# Editing a nanobody against a Microcystis DUF5615 protein

Target, a DUF5615 domain-containing protein from Microcystis (possibly one domain of it): MSEWGIAKMLSFLLDEHISPTVAEQISRKRPEILIFPLITWQEGRYLADSDEIVLKAATEAQLTLVTYDQNTIPPLLCEWGEAQKSHSGVIFIDYQSIPPSNFGLLIRSLLALWDLQGKQDWTNRLVYLKPKI

Starting nanobody (VHH): EVQLVESGGRLVRTGGSLRLSCAASGSISSIVMMGWFRQAPGKEREVVALIQSYLGSAWHADFVKGRFTISRDNAKNTVYLQMNSLKPEDTAVYYCAALTLPLSLDYWGQGTQVTVSS

Modelled complex:
Amino acid sequence: MSEWGIAKMLSFLLDEHISPTVAEQISRKRPEILIFPLITWQEGRYLADSDEIVLKAATEAQLTLVTYDQNTIPPLLCEWGEAQKSHSGVIFIDYQSIPPSNFGLLIRSLLALWDLQGKQDWTNRLVYLKPKI
Amino acid sequence: EVQLVESGGRLVRTGGSLRLSCAASGSISSIVMMGWFRQAPGKEREVVALIQSYLGSAWHADFVKGRFTISRDNAKNTVYLQMNSLKPEDTAVYYCAALTLPLSLDYWGQGTQVTVSS
């Protein structure tokens, strides 16, 4: 018996550097995509928490973390791998290729990724988001 | 900690309409999504429609697009499934489900039978 289908499809948690407007526009254009901005998720409960607390919360919720933080997240993921801890995937964004202020480019890029890979198993996947012009 | 009660399932003729309701109670502030699933005899349970609590965005499976509409009344903590242009293949037990966070837990109603006669 398949469980709730959300666990099998790419669902996004946008880190605090990503405007909630990105989540709102994606949700309106593509209602099938579950997407939450960290800023307002759980009424902002996790906004001040460490990267590990955020990653753990995202994993428990089966959400894939979308982040510009390529400095602290990768070492944490190495630690989790050594400890045989699983996560629900991480999507890294490069500031220079997709600036956070360019909502349109970010939205198109996330939708392109979802269309190509959204139905795949995202357990422990690490992806660098490619810009979609 | 979440209780879901479905209602509205009954026998209808092909081409008819029906509205299902699902009332949620308990720890409802933890619900991030609700949905309707269905299971026909001898088949696997399948997702019919989903609705996000926070953003209110709705999703419908391709096999019901244009015929079924999910909606939510936040004041009543109730989710509806408006079912139009019903076909015999829509005959199934329809289940309401809720997903809670931060612990990803599923809650299910007991189901309501929809039967579409030819």
């Amino acid at each position: 018996m398949s469980e709730w289908g959300i666990a099998k499809m790419l669902s996004f948690l946008l880190d605090e550097h990503i405007s909630p407007t990105v989540a709102e526009q994606i949700s309106r254009k593509r209602p099938e995509i579950l997407i939450f901005p960290l800023i307002t998720w759980q009424e902002g409960r996790y906004l001040a928490d460490s990267d590990e607390i955020v990653l753990k919360a995202a994993t428990e919720a089966q959400l894939t973390l979308v982040t510009y933080d390529q400095n602290t997240i990768p070492p944490l993921l190495c630690e989790w791998g050594e400890a045989q801890k699983s996560h629900s995937g991480v999507i890294f964004i490069d500031y220079q290729s997709i600036p956070p202020s360019n909502f349109g480019l970010l939205i198109r890029s996330l939708l392109a990724l979802w269309d190509l890979q959204g139905k795949q198993d995202w357990t422990n996947r690490l992806v660098y988001l490619k810009p979609k012009i | 900690e979440v209780q879901l009660v479905e209602s509205g399932g009954r026998l209808v003729r092909t081409g008819g309409s029906l509205r299902l309701s699902c009332a949620a109670s308990g720890s409802i502030s933890s619900i991030v999504m609700m949905g309707w699933f269905r299971q026909a005899p001898g088949k696997e349970r399948e997702v019919v429609a989903l609705i996000q609590s926070y953003l209110g965005s709705a999703w419908h499976a391709d096999f019901v697009k244009g015929r079924f509409t999910i909606s939510r009344d936040n004041a009543k903590n109730t989710v509806y499934l408006q079912m139009n242009s019903l076909k015999p293949e829509d005959t199934a037990v329809y289940y309401c489900a809720a997903l809670t966070l931060p612990l990803s837990l599923d809650y299910w109603g007991q189901g309501t039978q929809v039967t579409v006669s030819s």

The site spans helices, strands and loops of the target. Near the target's N-terminus, W4 is surrounded by binder residues M33, F37, L50, A97, L99 and D106. The binder's CDR2 lies against target S27 and the loop from P31 to I33, while CDR3 reaches target W41 and A61. Numbering is sequential along each chain and follows no antibody scheme.

All structures and changes in binding described here are computed, not measured. Each variant is built on the best design so far, called the incumbent, and is compared with it.

## CDR3 between target W4 and A61

What happens when a small CDR3 residue becomes aromatic, as in A97Y?

Prediction: The variant underperforms the starting design in silico. Binder A97 packs against target W4, but the tyrosine variant cannot be placed reliably, so its contacts are unknown. With several binder side chains already around that tryptophan, there may be too little room for another ring here. The edit is dropped.

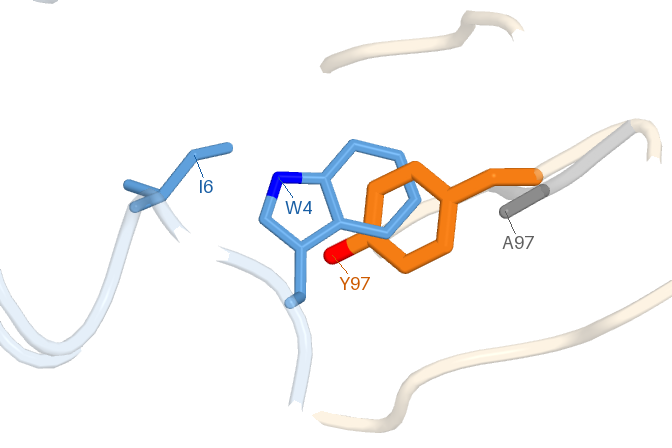
A97Y laid onto the earlier pose, with the old side chain in gray, the new one in orange, and target W4 and I6 in blue. In every panel, a dashed line is a polar contact in that particular model; the text counts only contacts that most of the models share.

How does tyrosine fare farther along CDR3, with S104Y?

Prediction: This edit is predicted to be damaging. Binder S104 rests against target A61, and replacing it leaves the binding mode uncertain. A plausible inference is that serine lets the loop approach the end of the target helix more closely than a bulky ring can. Serine stays.

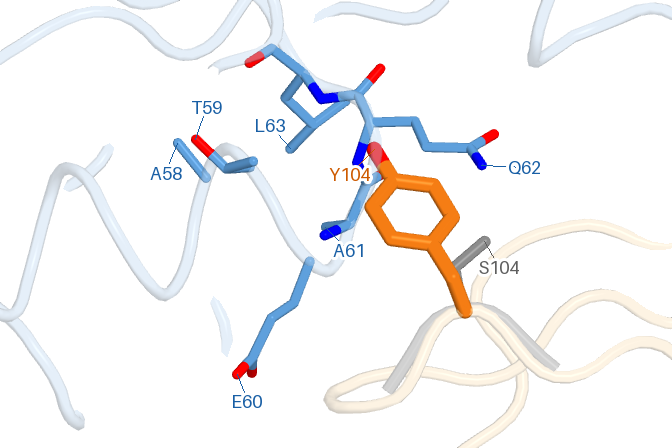
S104Y overlaid on the earlier pose, beside target residues A58 to L63.

What does L50I/L101D do, with one edit in CDR2 and one in CDR3?

Prediction: The pair underperforms in silico and is discarded. In the incumbent, binder L50 touches target W4, and binder L101 touches target W41 and A61. The variant has no dependable pose. Isoleucine branches closer to the backbone than leucine, while aspartate brings a charge to a nonpolar contact. Either change, or both, could be responsible.

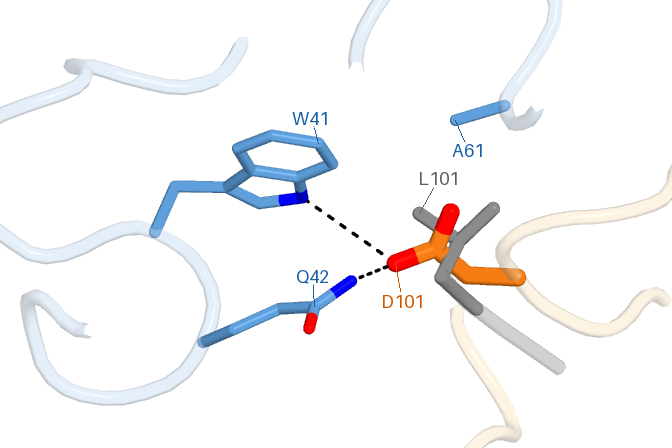
The L101D edit, with target W41, Q42 and A61.

What about a neutral polar residue there on its own, L101N?

Prediction: L101N is predicted to be damaging, so the starting design remains the incumbent. No trustworthy arrangement emerges to replace leucine's packing against target W41 and A61. Since asparagine is uncharged, the result suggests that losing hydrophobic surface is costly in itself.

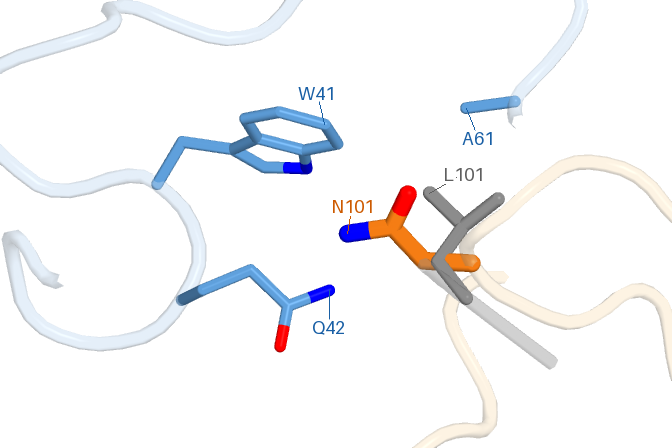
L101N placed on the earlier pose, near target W41, Q42 and A61.

How does the design respond to a positive charge in CDR3, A98K?

Prediction: It underperforms the incumbent in silico. Binder A98 only grazes target W4, and the lysine variant's position on the target is unresolved, so the contacts do not explain the result. A long, charged side chain might disturb the base of the loop. Alanine is retained.

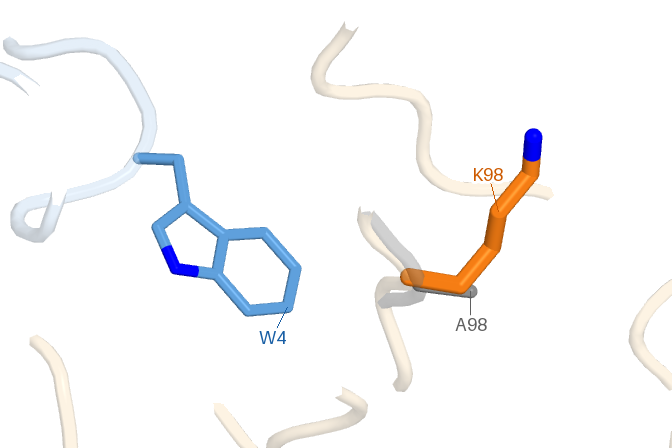
A98K superimposed on the earlier pose, with target W4.

What follows from shortening the next residue, L99T?

Prediction: The edit is predicted to be tolerated, leaving the variant about level with the incumbent. Binder L99 packs against target W4 and I6, whereas threonine keeps only W4. Elsewhere, binder P102 gains packing with target Q42 and a backbone-to-backbone hydrogen bond with target A61, and binder S104 gains a hydrogen bond to target Q62. These gains may offset the loss. Without a clear advantage, the edit is not carried forward.

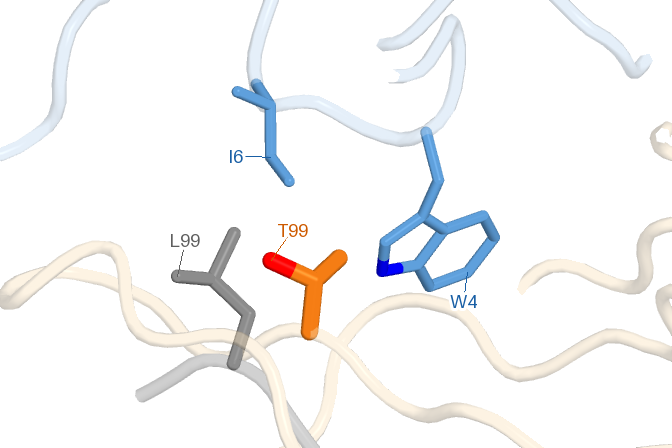
L99T beside target W4 and I6.

What if an acidic CDR3 residue becomes a large aromatic, D106W?

Prediction: In silico, this variant underperforms. Binder D106 lies against target W4, and although two tryptophans can stack in principle, no convincing complex is modelled. The added ring may not fit the available space. The incumbent is unchanged.

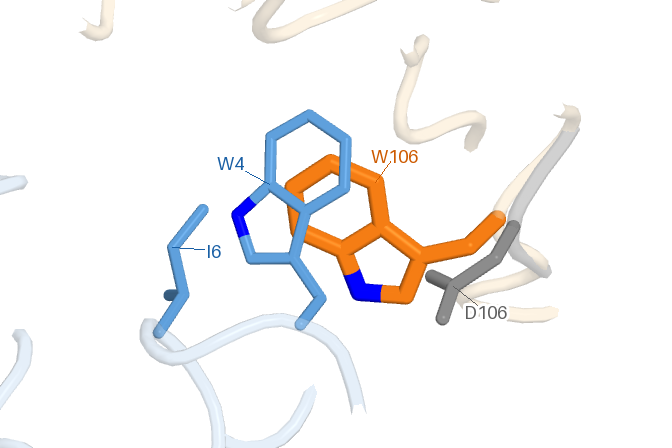
D106W set on the earlier pose, with target W4 and I6.

How does an aromatic ring compare with leucine in L101F?

Prediction: The variant outperforms the starting design in silico and becomes the incumbent. Where leucine touches target W41 and A61, phenylalanine touches target F36, A61 and L63. Binder L103 also gains a backbone hydrogen bond to target Q62. The broad, nonpolar ring probably covers this hydrophobic patch more fully, which is consistent with the poorer results for variants carrying asparagine or aspartate here.

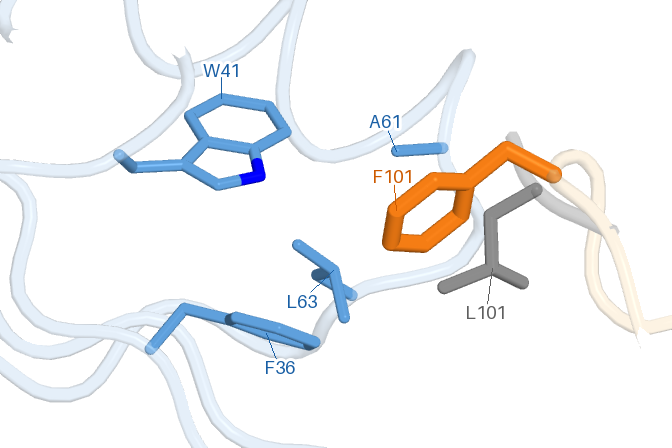
L101F, with the old binder laid onto the new pose, among target F36, W41, A61 and L63.

## CDR2 at the target helix, and the neighbouring loops

What does the same exchange do in CDR2, as L55F?

Prediction: L55F is predicted to be advantageous, and it joins L101F in the incumbent. Leucine contacts only target E24, while phenylalanine extends across target A23, E24 and S27. A flat ring can rest along a helical turn, including the carbon atoms of its polar residues, which may explain the gain. Neighbouring binder Y54 gives up its packing with target A23 and S27 and gains a hydrogen bond to target T40.

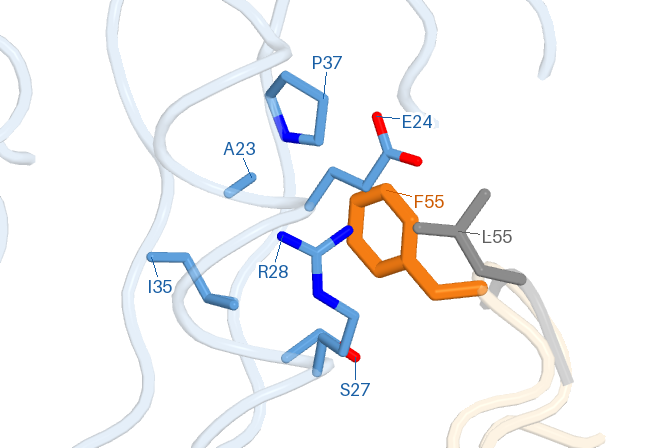
L55F with target A23, E24, S27 and R28, and nearby I35 and P37.

What is the effect of two polar replacements in CDR3, A97K/F101N?

Prediction: The variant underperforms by a wide margin in silico and is set aside. The incumbent's A97 touches target W4, and its F101 covers target F36, A61 and L63. No reliable pose shows what replaces these contacts. Asparagine at 101 is already unfavorable in an earlier variant, but lysine's share of this loss cannot be separated out.

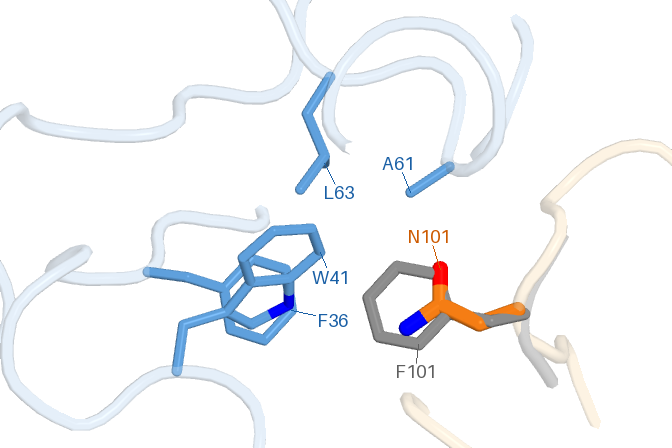
The F101N edit, with target F36, W41, A61 and L63.

How does F55I/P102G, spanning CDR2 and CDR3, compare?

Prediction: The pair is predicted to be severely damaging, and neither edit is kept. Binder F55 lies along target A23, E24 and S27, while binder P102 just brushes target E60 and Q62. The variant's placement is uncertain. Isoleucine may cover the helix less well, and glycine may loosen a loop that proline restrains, but neither edit is tested alone.

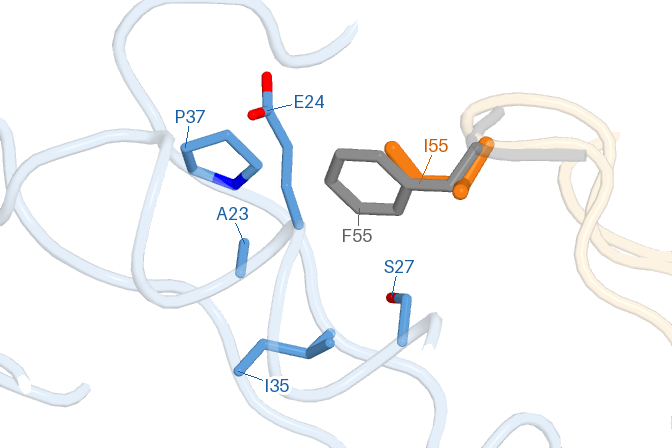
The F55I edit, facing target A23, E24, S27, I35 and P37.

What does I28T change in CDR1?

Prediction: It is predicted to be tolerated, with no clear gain or loss. Neither isoleucine nor threonine makes lasting contact with the target, which may explain the indifference. A salt bridge between binder R45 and target E3 disappears without evident cost. The incumbent keeps I28.

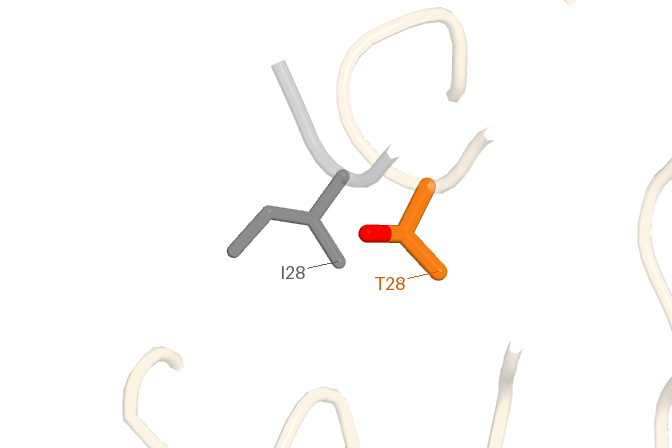
I28T, with no target residue near enough to be drawn.

What happens when a CDR2 amide becomes a hydrocarbon, Q52L?

Prediction: This variant greatly underperforms in silico. In the incumbent, binder Q52 hydrogen-bonds to target S27 and to the backbone of target P31 and I33. Leucine's side chain can form no such bonds, and the variant finds no well-defined binding mode. Glutamine, which is retained, probably anchors CDR2 by satisfying polar groups that would otherwise be buried without partners.

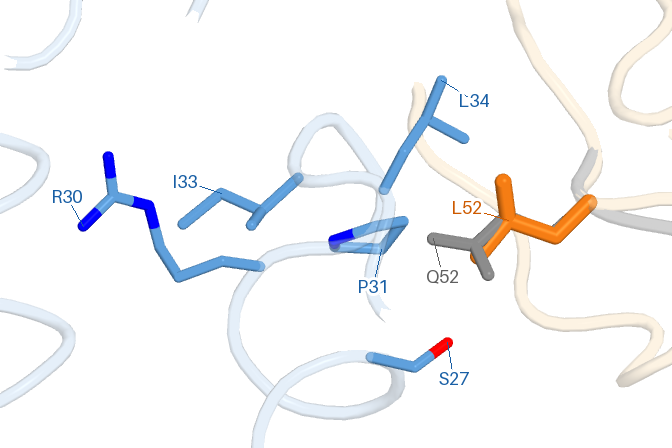
Q52L laid over the earlier pose, with target S27, R30, P31, I33 and L34.

## Around target Q62 and W4

How does CDR3 respond to L103N/S104G?

Prediction: The combination is predicted to be strongly damaging and is not adopted. Binder N103 preserves leucine's backbone hydrogen bond to target Q62 but loses its packing against target L34. At binder position 104, the backbone hydrogen bond moves from target Q62 to target K8. Binder M33 and L99 gain contacts with target A7 and K8, respectively. Lost hydrophobic packing and a more flexible loop could outweigh these new contacts, though the individual effects are unknown.

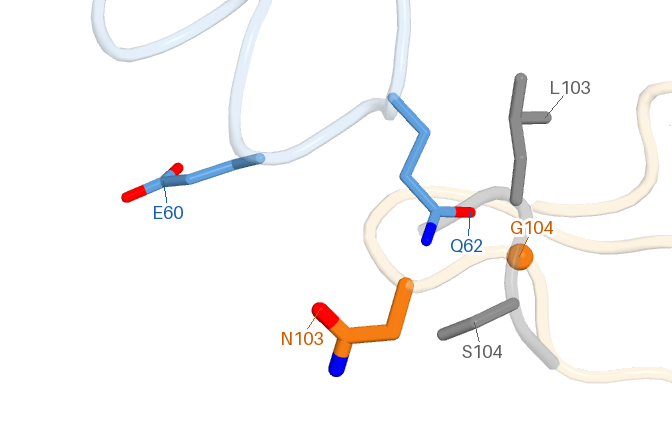
L103N/S104G, with the old binder overlaid on the new pose, near target E60 and Q62.

What comes of enlarging residues in CDR1 and CDR2 together, G35L/L50Y?

Prediction: The variant outperforms the incumbent in silico, and both edits are kept. Binder G35 scarcely reaches target W4, whereas L35 packs against it. Binder Y50 maintains leucine's contact with target W4 and exchanges target I6 for P31 and E32. Binder L105 also gains contact with W4 as binder A97 loses it. Binder M33 parts from target L34, and the salt bridge from binder R45 to target E3 is lost. Fuller enclosure of the tryptophan and the longer reach of tyrosine may both help, so the credit belongs to the pair.

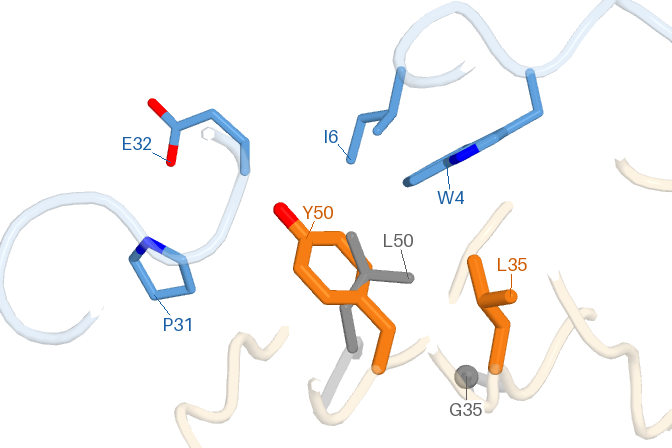
G35L/L50Y with target W4, I6, P31 and E32.

## The whole interface

The best design overall is G35L/L50Y/L55F/L101F. It far outperforms the starting design in silico, although confidence in its modelled interface is only moderate.

Its sequence is: EVQLVESGGRLVRTGGSLRLSCAASGSISSIVMMLWFRQAPGKEREVVAYIQSYFGSAWHADFVKGRFTISRDNAKNTVYLQMNSLKPEDTAVYYCAALTFPLSLDYWGQGTQVTVSS

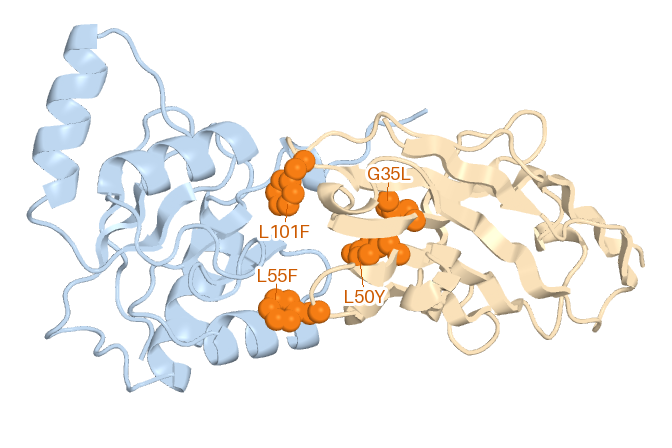
The final complex, with the target in pale blue, the binder in pale orange, and side chains that differ from the start as orange spheres.

The predictions favor a largely hydrophobic pocket around target W4, formed by binder M33, L35, F37, V47, Y50 and L105. They also favor phenylalanine at binder position 101, against target F36, A61 and L63, and at binder position 55, along the target helix from A23 to S27.

Among polar contacts, glutamine at binder position 52 has the clearest support. Binder Y54 and S57 add modelled hydrogen bonds, but neither is tested by an edit. Keeping binder P102 and L103 also looks prudent, though that evidence comes only from paired edits.

The predictions argue against large aromatics at binder positions 97, 104 and 106, lysine at 98, a small polar residue at 101, and leucine at 52. Overall, they favor adding nonpolar bulk where the target appears to have room for it, while preserving the hydrogen bonds from CDR2 to the target's backbone.